Q: What chemical problem does this site on the DUF2190 domain-containing protein from Alphaproteobacteria pose?

A: Its strands carry greasy leucines and valines, but these lie among charged side chains and exposed backbone groups. A binder has to cover the nonpolar surface while replacing the hydrogen bonds that the polar groups make with water. All structures and outcomes here are computed, with nothing measured in a lab.

Q: The target sequence is: MSIRRPNPNTLITGPNDIVDLGGGVAGASITVGAENTNVRAIAIQLKDGQGNDLAVRASVEIAVFADANGDAFVATGGSTGIAVGTDGALLTIVAKKLFRAVSEADGDIDLTWTDTGTEAAYLGVILPSGKVIISAALTNT

The starting design, a helical minibinder of 67 residues, is: MDLKKEFGITEDKFDAMIILLLELDEEGYNFDSSAYDMFENMKLGLSEEQANRLIELMREAVEERRQ

Co-folded model of the target and the binder:
């Protein structure tokens, strides 16, 4: 097996492993769940240019912002902060603040936000195009 | 080998981690430290022995995909 790049926005790592590194991801839907004992579920569904659920694995960046406009990163980033659940994989770029993520083949990424405090926080999904989609507040009580 | 029983991860999760490592290989990320970071982000709670075994499986999978 060899790694192929049919174009700069696609990575093929095997017969069944096609990863969209750009081109196809044009949006995301971010759902922030209710707080349950300092934890919120965050469901991310990546979208194509027509608003349909993405049907390939894709790579995006995840940021944790201090405001709804994405002007600054969080100061602390919660207690545990962001973790990844059932869907996707997550690598830390800047502790608590910036991550690289790979979705499932259906474009799903499941995260959690854990904060025993009340820090203002918003999740940003940064697409390869540079577009930033910002969630509802993650802030716990 | 049963990834779920030994490490608490699915095959899909294992593959997602492998793809992330392959993507970041071109950016000069250290393989072992990146793997440990991903384990921490999933809150797996692996022993040092389990983590080392999983890393070796991941290394084999990455090497297989590079050929």
């Amino acid at each position: 097996m060899s790694i192929r790049r049919p174009n700069p926005n696609t990575l093929i790592t095997g017969p069944n492993d096609i990863v969209d590194l750009g081109g196809g991801v044009a949006g995301a839907s971010i759902t922030v769940g209710a707080e349950n004992t300092n934890v919120r579920a965050i469901a991310i569904q990546l979208k194509d240019g027509q608003g349909n659920d993405l049907a390939v694995r894709a790579s995006v960046e995840i940021a944790v912002f201090a405001d709804a406009n994405g002007d600054a990163f969080v100061a602390t980033g919660g207690s545990t902060g962001i973790a990844v659940g059932t869907d996707g994989a997550l690598l830390t770029i800047v502790a608590k603040k910036l991550f690289r993520a790979v979705s499932e083949a259906d474009g799903d990424i499941d995260l959690t936000w854990t904060d025993t405090g009340t820090e203002a926080a918003y999740l940003g999904v940064i697409l390869p195009s540079g577009k930033v989609i910002i969630s509802a507040a993650l802030t716990n009580t | 080998m049963d990834l779920k029983k030994e490490f608490g991860i699915t095959e899909d999760k294992f593959d997602a981690m492998i793809i992330l490592l392959l993507e970041l290989d071109e950016e000069g990320y250290n393989f072992d430290s990146s793997a440990y970071d991903m384990f921490e982000n999933m809150k797996l709670g692996l022993s040092e022995e389990q983590a080392n075994r999983l890393i070796e499986l991941m290394r084999e999978a990455v090497e297989e995909r590079r050929q």

Call the best design at any point the parent. How does the E23R variant bind compared with it?

A: It is predicted to bind about as the parent does. Binder E23, in helix 2, touches target L21, hydrogen bonds to S59 and forms a salt bridge with R100. Arginine keeps the L21 and S59 contacts and lies against R100 despite the like charge. This suggests the salt bridge is dispensable, or that the added contact offsets its loss. The parent stays.

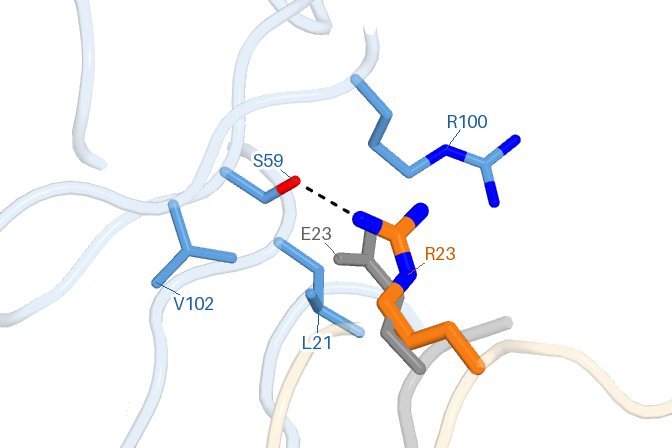
E23R beside target L21, S59, R100 and V102, with the old side chain gray, the new one orange and target residues blue. Each close-up shows one of several predicted models, with close polar atoms joined by dashes; only those that persist from model to model count as bonds in the text.

Q: Does binding get worse or better with M38W?

A: Much worse, by prediction. Binder M38, in helix 3, rests against target L91, whereas the tryptophan variant has no reliable placement on the target. A rigid double ring is probably too bulky for the space that flexible methionine fills.

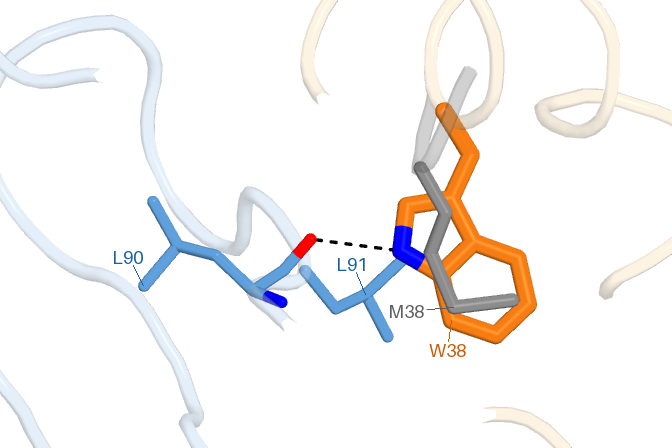
M38W with target L90 and L91.

Q: If we make D12W and D37V together, do we lose affinity?

A: Yes, predicted affinity falls steeply. Binder D12, in helix 2, sits near the like charge of target E104. Binder D37, in helix 3, touches target L91 and T92 and hydrogen bonds to both the backbone and side chain of T92. Valine cannot supply those bonds, but the variant yields no trustworthy complex, and the two substitutions cannot be judged separately.

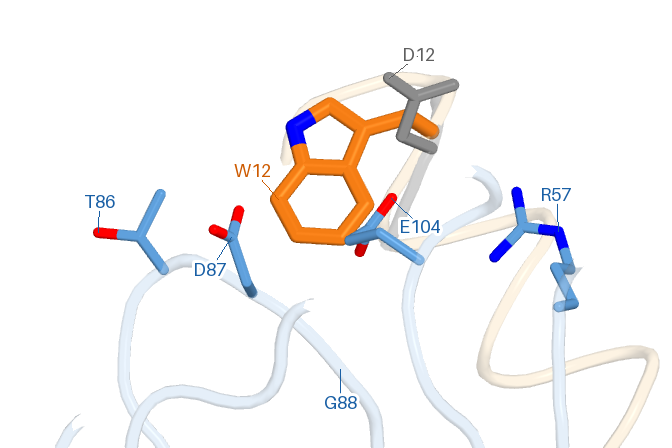
D12W, with the variant laid onto the parent's pose, near target R57, T86, D87, G88 and E104.

Q: Is N41A harmful or helpful?

A: Very harmful, the predictions say. Binder N41, in helix 3, lies against target L90 and hydrogen bonds to its backbone and to T92, while its own backbone bonds to that of V84. Alanine only touches target L91, and binder D37 loses its bonds to T92 too. Binder M17 and M42 reach target A89, but that seems a poor trade for the polar network.

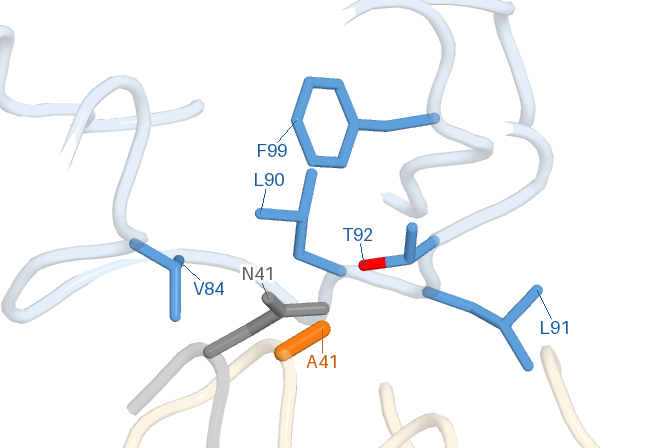
N41A among target V84, L90, L91, T92 and F99.

Q: Is D37N with R65L a neutral change for binding?

A: No, it is computed to be detrimental. Asparagine keeps the contacts with target L91 and T92 and the bond to the T92 backbone, but loses the bond to its side chain. In helix 4, binder R65 gives up target T13 and a salt bridge with D17, and the leucine meets I3 instead. Binder K43 also leaves target A83. Either substitution could be responsible.

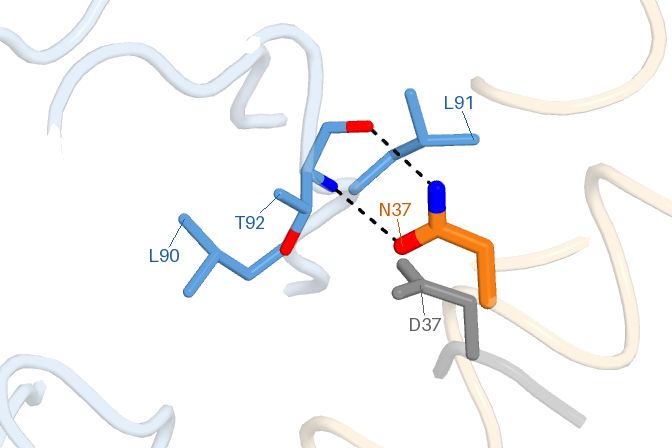
D37N beside target L90, L91 and T92.

Q: How does D15G compare with the parent?

A: It is expected to bind more weakly. Binder D15, in helix 2, sits near the like charge of target D17. Glycine removes that repulsion and only grazes target R57, while binder L22 gains contact with target I3. These contacts don't explain the loss, though glycine's flexibility may destabilize the helix.

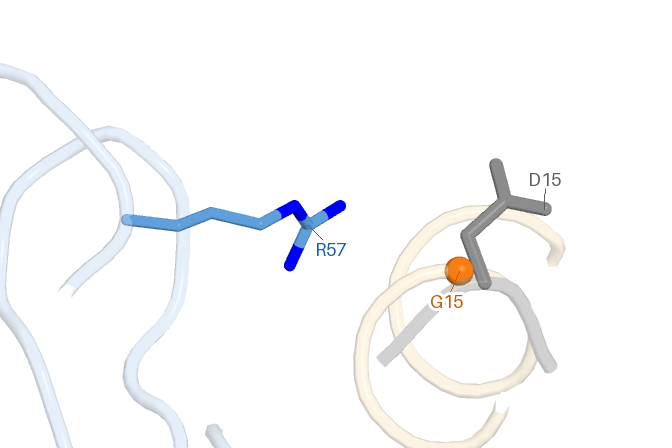
D15G near target R57.

Q: Is binding worse or better with E23W and D37N?

A: Worse, most likely, going by the prediction. Tryptophan lies against target L21 and R100, without the S59 hydrogen bond or the salt bridge. Asparagine again lacks the bond to the side chain of target T92. Binder D15 moves clear of target D17, yet the variant still falls behind. Both paired variants containing D37N do so, which casts suspicion on it without isolating it.

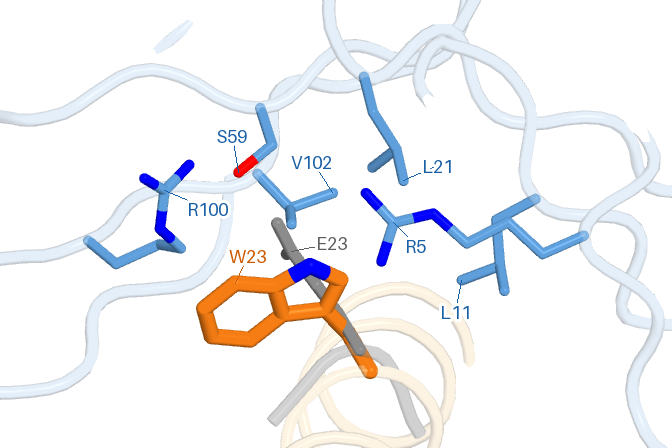
E23W among target R5, L11, L21, S59, R100 and V102.

Q: Do we lose affinity with K13F?

A: Yes, the modelled affinity drops sharply. Binder K13, in helix 2, lies along target G88 and hydrogen bonds to the backbone of G85, T86 and G88. With phenylalanine, no convincing complex emerges. Lysine's amino group suits the exposed carbonyls of a loop, and a phenyl ring presumably leaves them without a partner.

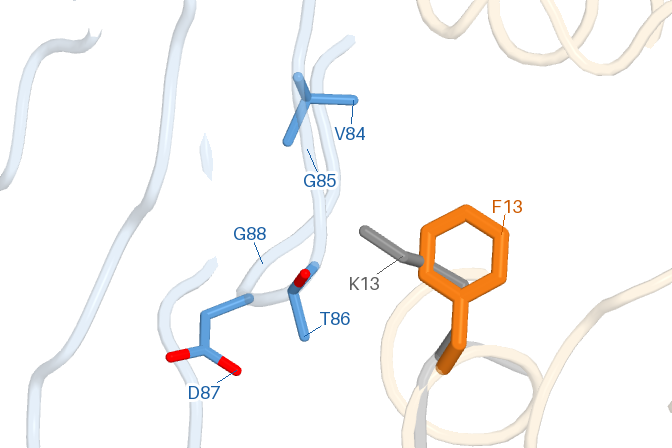
K13F, with the variant laid onto the parent's pose, at target V84, G85, T86, D87 and G88.

Q: Is D37W on its own harmful or helpful?

A: Severely harmful, as computed. In the parent, binder D37 hydrogen bonds to target T92 and touches L91; with tryptophan, the binder's position becomes uncertain. The ring probably crowds the strand, and it cannot accept hydrogen bonds as a carboxylate does.

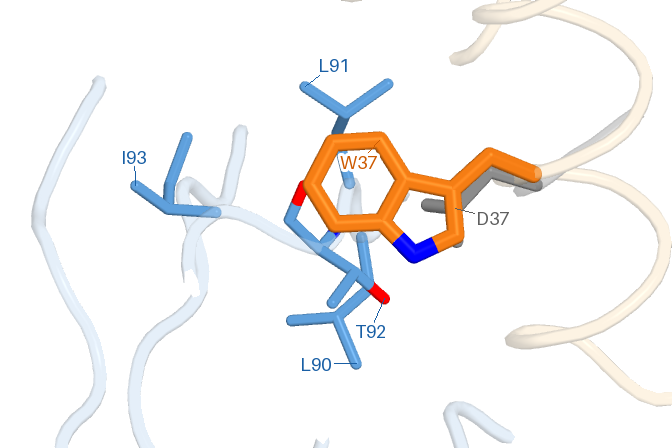
D37W, with the variant laid onto the parent's pose, beside target L90, L91, T92 and I93.

Q: Is L22V neutral as far as binding goes?

A: No, it is predicted to be beneficial, and this variant becomes the parent. Binder L22, in helix 2, only brushes target T13, whereas valine settles against I3 and L11. Binder I19 gains target T13, binder R66 meets target I3, and binder R65 forms a backbone hydrogen bond with I3. The shorter side chain may let the target's N-terminal stretch come closer.

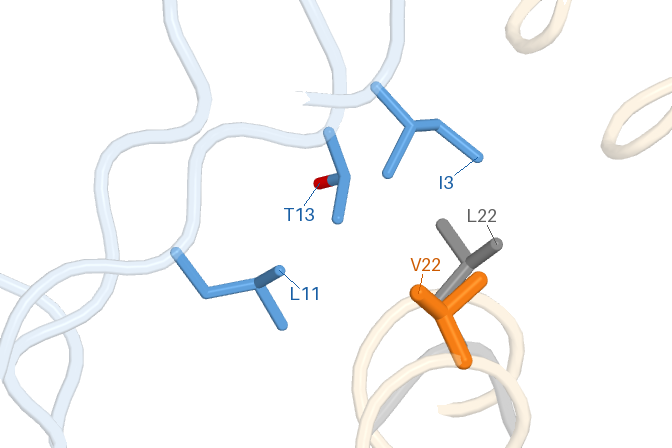
L22V with target I3, L11 and T13.

Q: How does D37L bind relative to this new parent?

A: Far more weakly, according to the prediction. Binder D37 still touches target T92 and bonds to its backbone and side chain, while the leucine variant finds no dependable binding position. Leucine is close to aspartate in shape, so the loss of polar chemistry looks like a sufficient explanation, even without tryptophan's bulk.

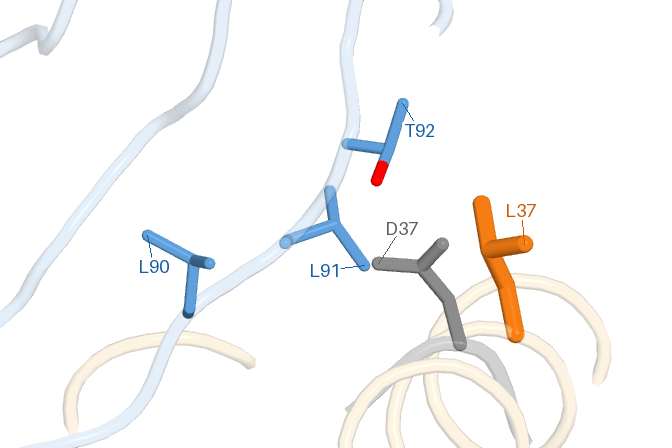
D37L next to target L90, L91 and T92.

Q: Does V22A with M42A make binding worse or better?

A: Better, in the prediction, and both substitutions are carried forward. Binder residue 22 loses target I3 and L11, and residue 42, in helix 3, goes from resting on target V84 to skimming it. The binder repositions: its A16, M17 and D37 gain target G88, A89 and L91 respectively. Its I19 leaves target T13 and V19, and its D15 moves away from target D17. Smaller side chains may allow better seating, though neither substitution can take the credit alone.

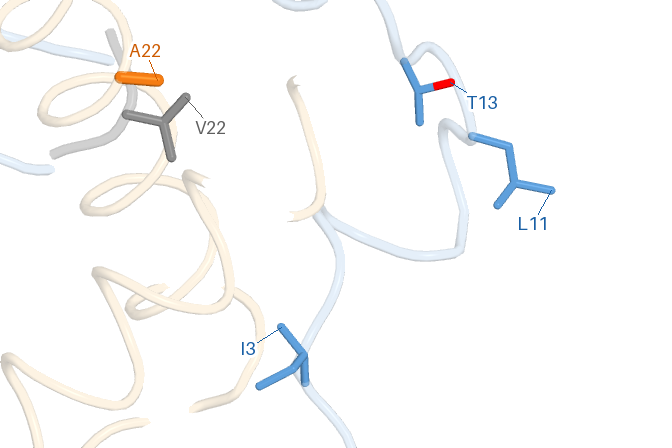
V22A near target I3, L11 and T13.

Q: If we make M38I, does affinity suffer?

A: No, predicted affinity is about the same, and the parent is retained. Isoleucine touches target L91 as methionine does, with some movement of the binder. Given the tryptophan result, this position appears to accept a medium-sized nonpolar side chain.

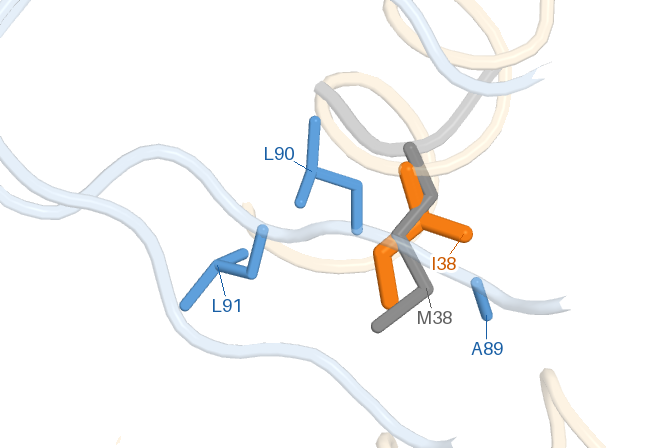
M38I beside target A89, L90 and L91.

Q: Is A22Y with E27M harmful or helpful?

A: Harmful, by the computed outcome. Tyrosine reaches target L11, where alanine has no lasting contact. Binder E27, in helix 2, loses its salt bridge with target R100, and methionine finds no steady partner. As the binder moves, its A16 leaves target G88, its D12 and I19 meet target E104 and V19, and its D15 nears target D17 again. This variant alone cannot apportion the loss.

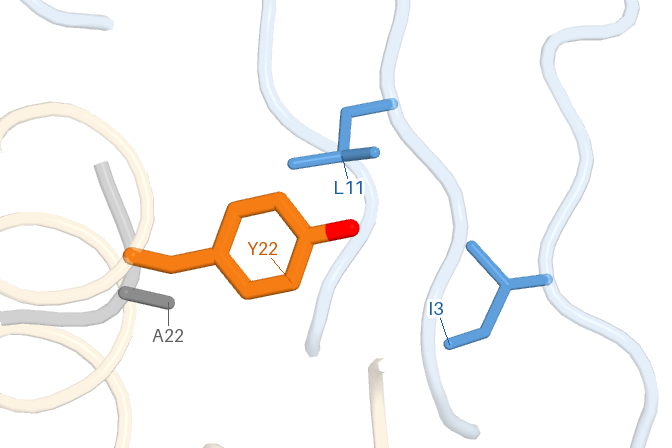
A22Y near target I3 and L11.

Q: Is A22Y by itself neutral?

A: No, it is predicted to be detrimental, so E27M is not needed for a loss. Tyrosine contacts target L11 and T13, and binder D12, I19 and R65 gain target E104, V19 and T13 respectively. But the binder is displaced, and its A16 again leaves target G88. A large residue here seems to prop helix 2 out of its preferred position.

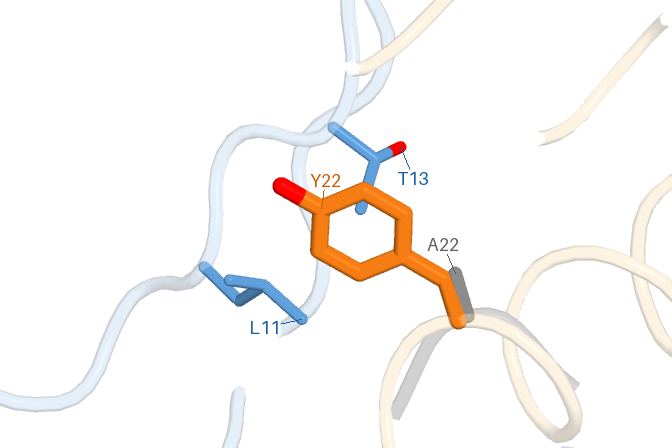
A22Y against target L11 and T13.

Q: How does the A42L variant bind compared with the parent?

A: It is expected to bind far more weakly. Leucine presses against target V84, which alanine only skims, and the binder moves. Binder K13 gains contact with target G88, but binder A16 loses it, and binder M17 and L20 both lose target A89. Branched leucine may act as a wedge, more so than the pliable methionine of the starting design.

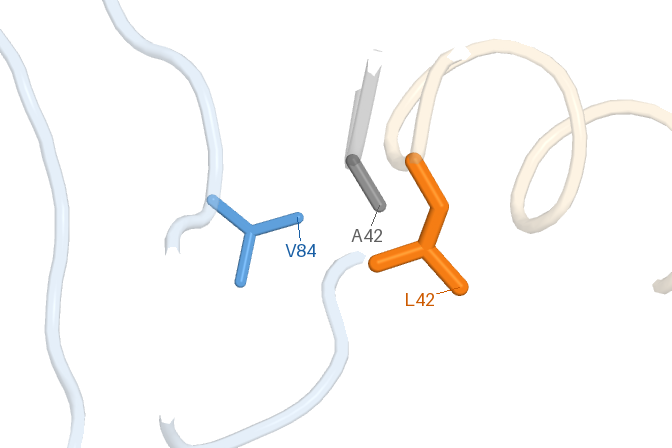
A42L beside target V84.

Q: Worse or better with S34F?

A: Worse, the modelling suggests. Binder S34, in helix 3, hardly reaches target L91, while phenylalanine lies against it. The binder settles differently, with its D12, A16 and L24 gaining target E104, V102 and R100 respectively, but its E27 loses the R100 salt bridge. The added nonpolar contact apparently fails to pay for the rearrangement.

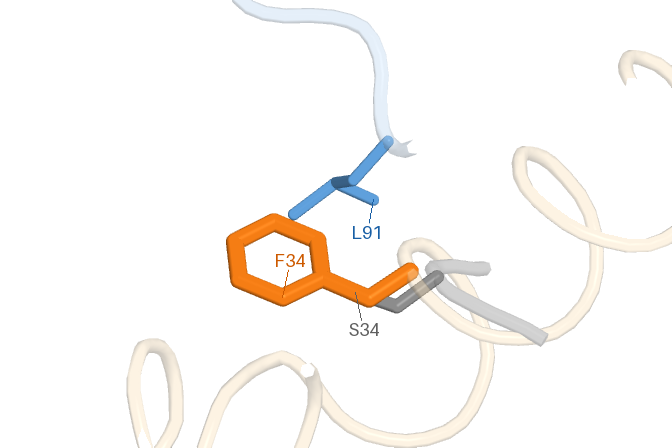
S34F beside target L91.

Q: If we make A16T, do we lose affinity?

A: No, we gain predicted affinity, and the substitution is kept. Binder A16, in helix 2, touches target G88. Threonine keeps that contact, adds V102 and E104, and hydrogen bonds to R57 and E104. The binder adjusts, easing its D12 away from the like charge of target E104. Threonine's methyl group and hydroxyl plausibly suit a spot where nonpolar and charged surfaces meet.

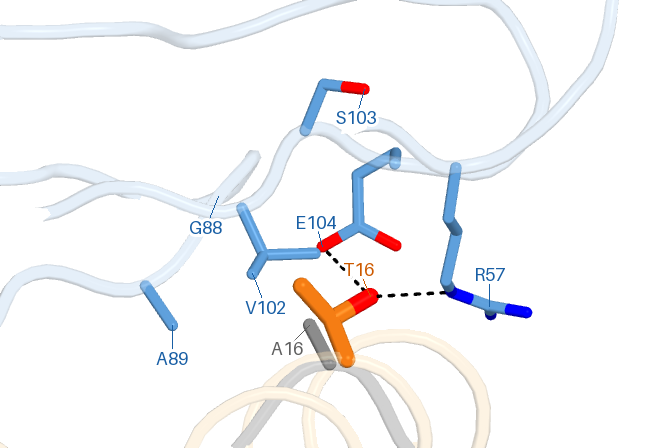
A16T among target R57, G88, A89, V102, S103 and E104.

Q: Which design is best overall?

A: That one, which differs from the start by A16T, L22A and M42A. It is predicted to bind far better than the starting design, with a confidently modelled interface.

Its sequence is: MDLKKEFGITEDKFDTMIILLAELDEEGYNFDSSAYDMFENAKLGLSEEQANRLIELMREAVEERRQ

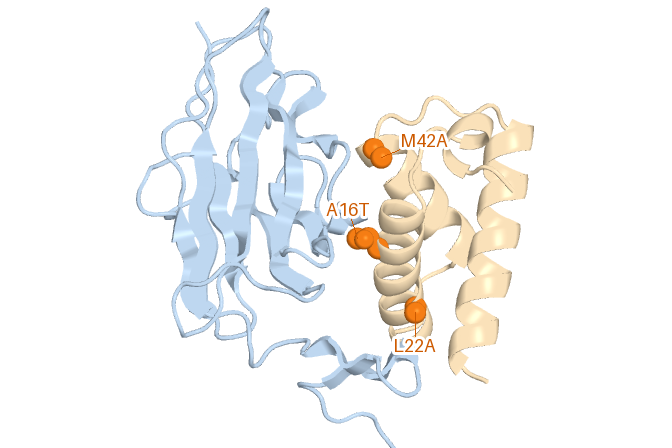
The whole final complex, with the target pale blue, the binder pale orange and the side chains that differ from the start as orange spheres.

Q: So what does this target want from a binder?

A: The predictions favor polar anchors around a modest nonpolar patch. Binder K13 donates hydrogen bonds to the target backbone at G85 and G88, while binder D37 and N41 secure the strand at target L90 and T92. Every nonpolar replacement tried at these positions is strongly disfavored. At binder position 16, threonine links target R57 and E104.

Binder I19 and L20 cover target V102, with L20 also reaching target A89 and L90, and binder L24, Y29 and M38 surround target L91. Of these only position 38 is varied, and it accepts isoleucine but not tryptophan. Binder E23 and E27 pair with target R100, although arginine serves about as well at 23.

The predictions also favor small side chains at binder positions 22 and 42. They argue against glycine at 15, and against tyrosine at 22, phenylalanine at 34 or leucine at 42, each of which gains a local contact but seems to unsettle the fit of the binder as a whole.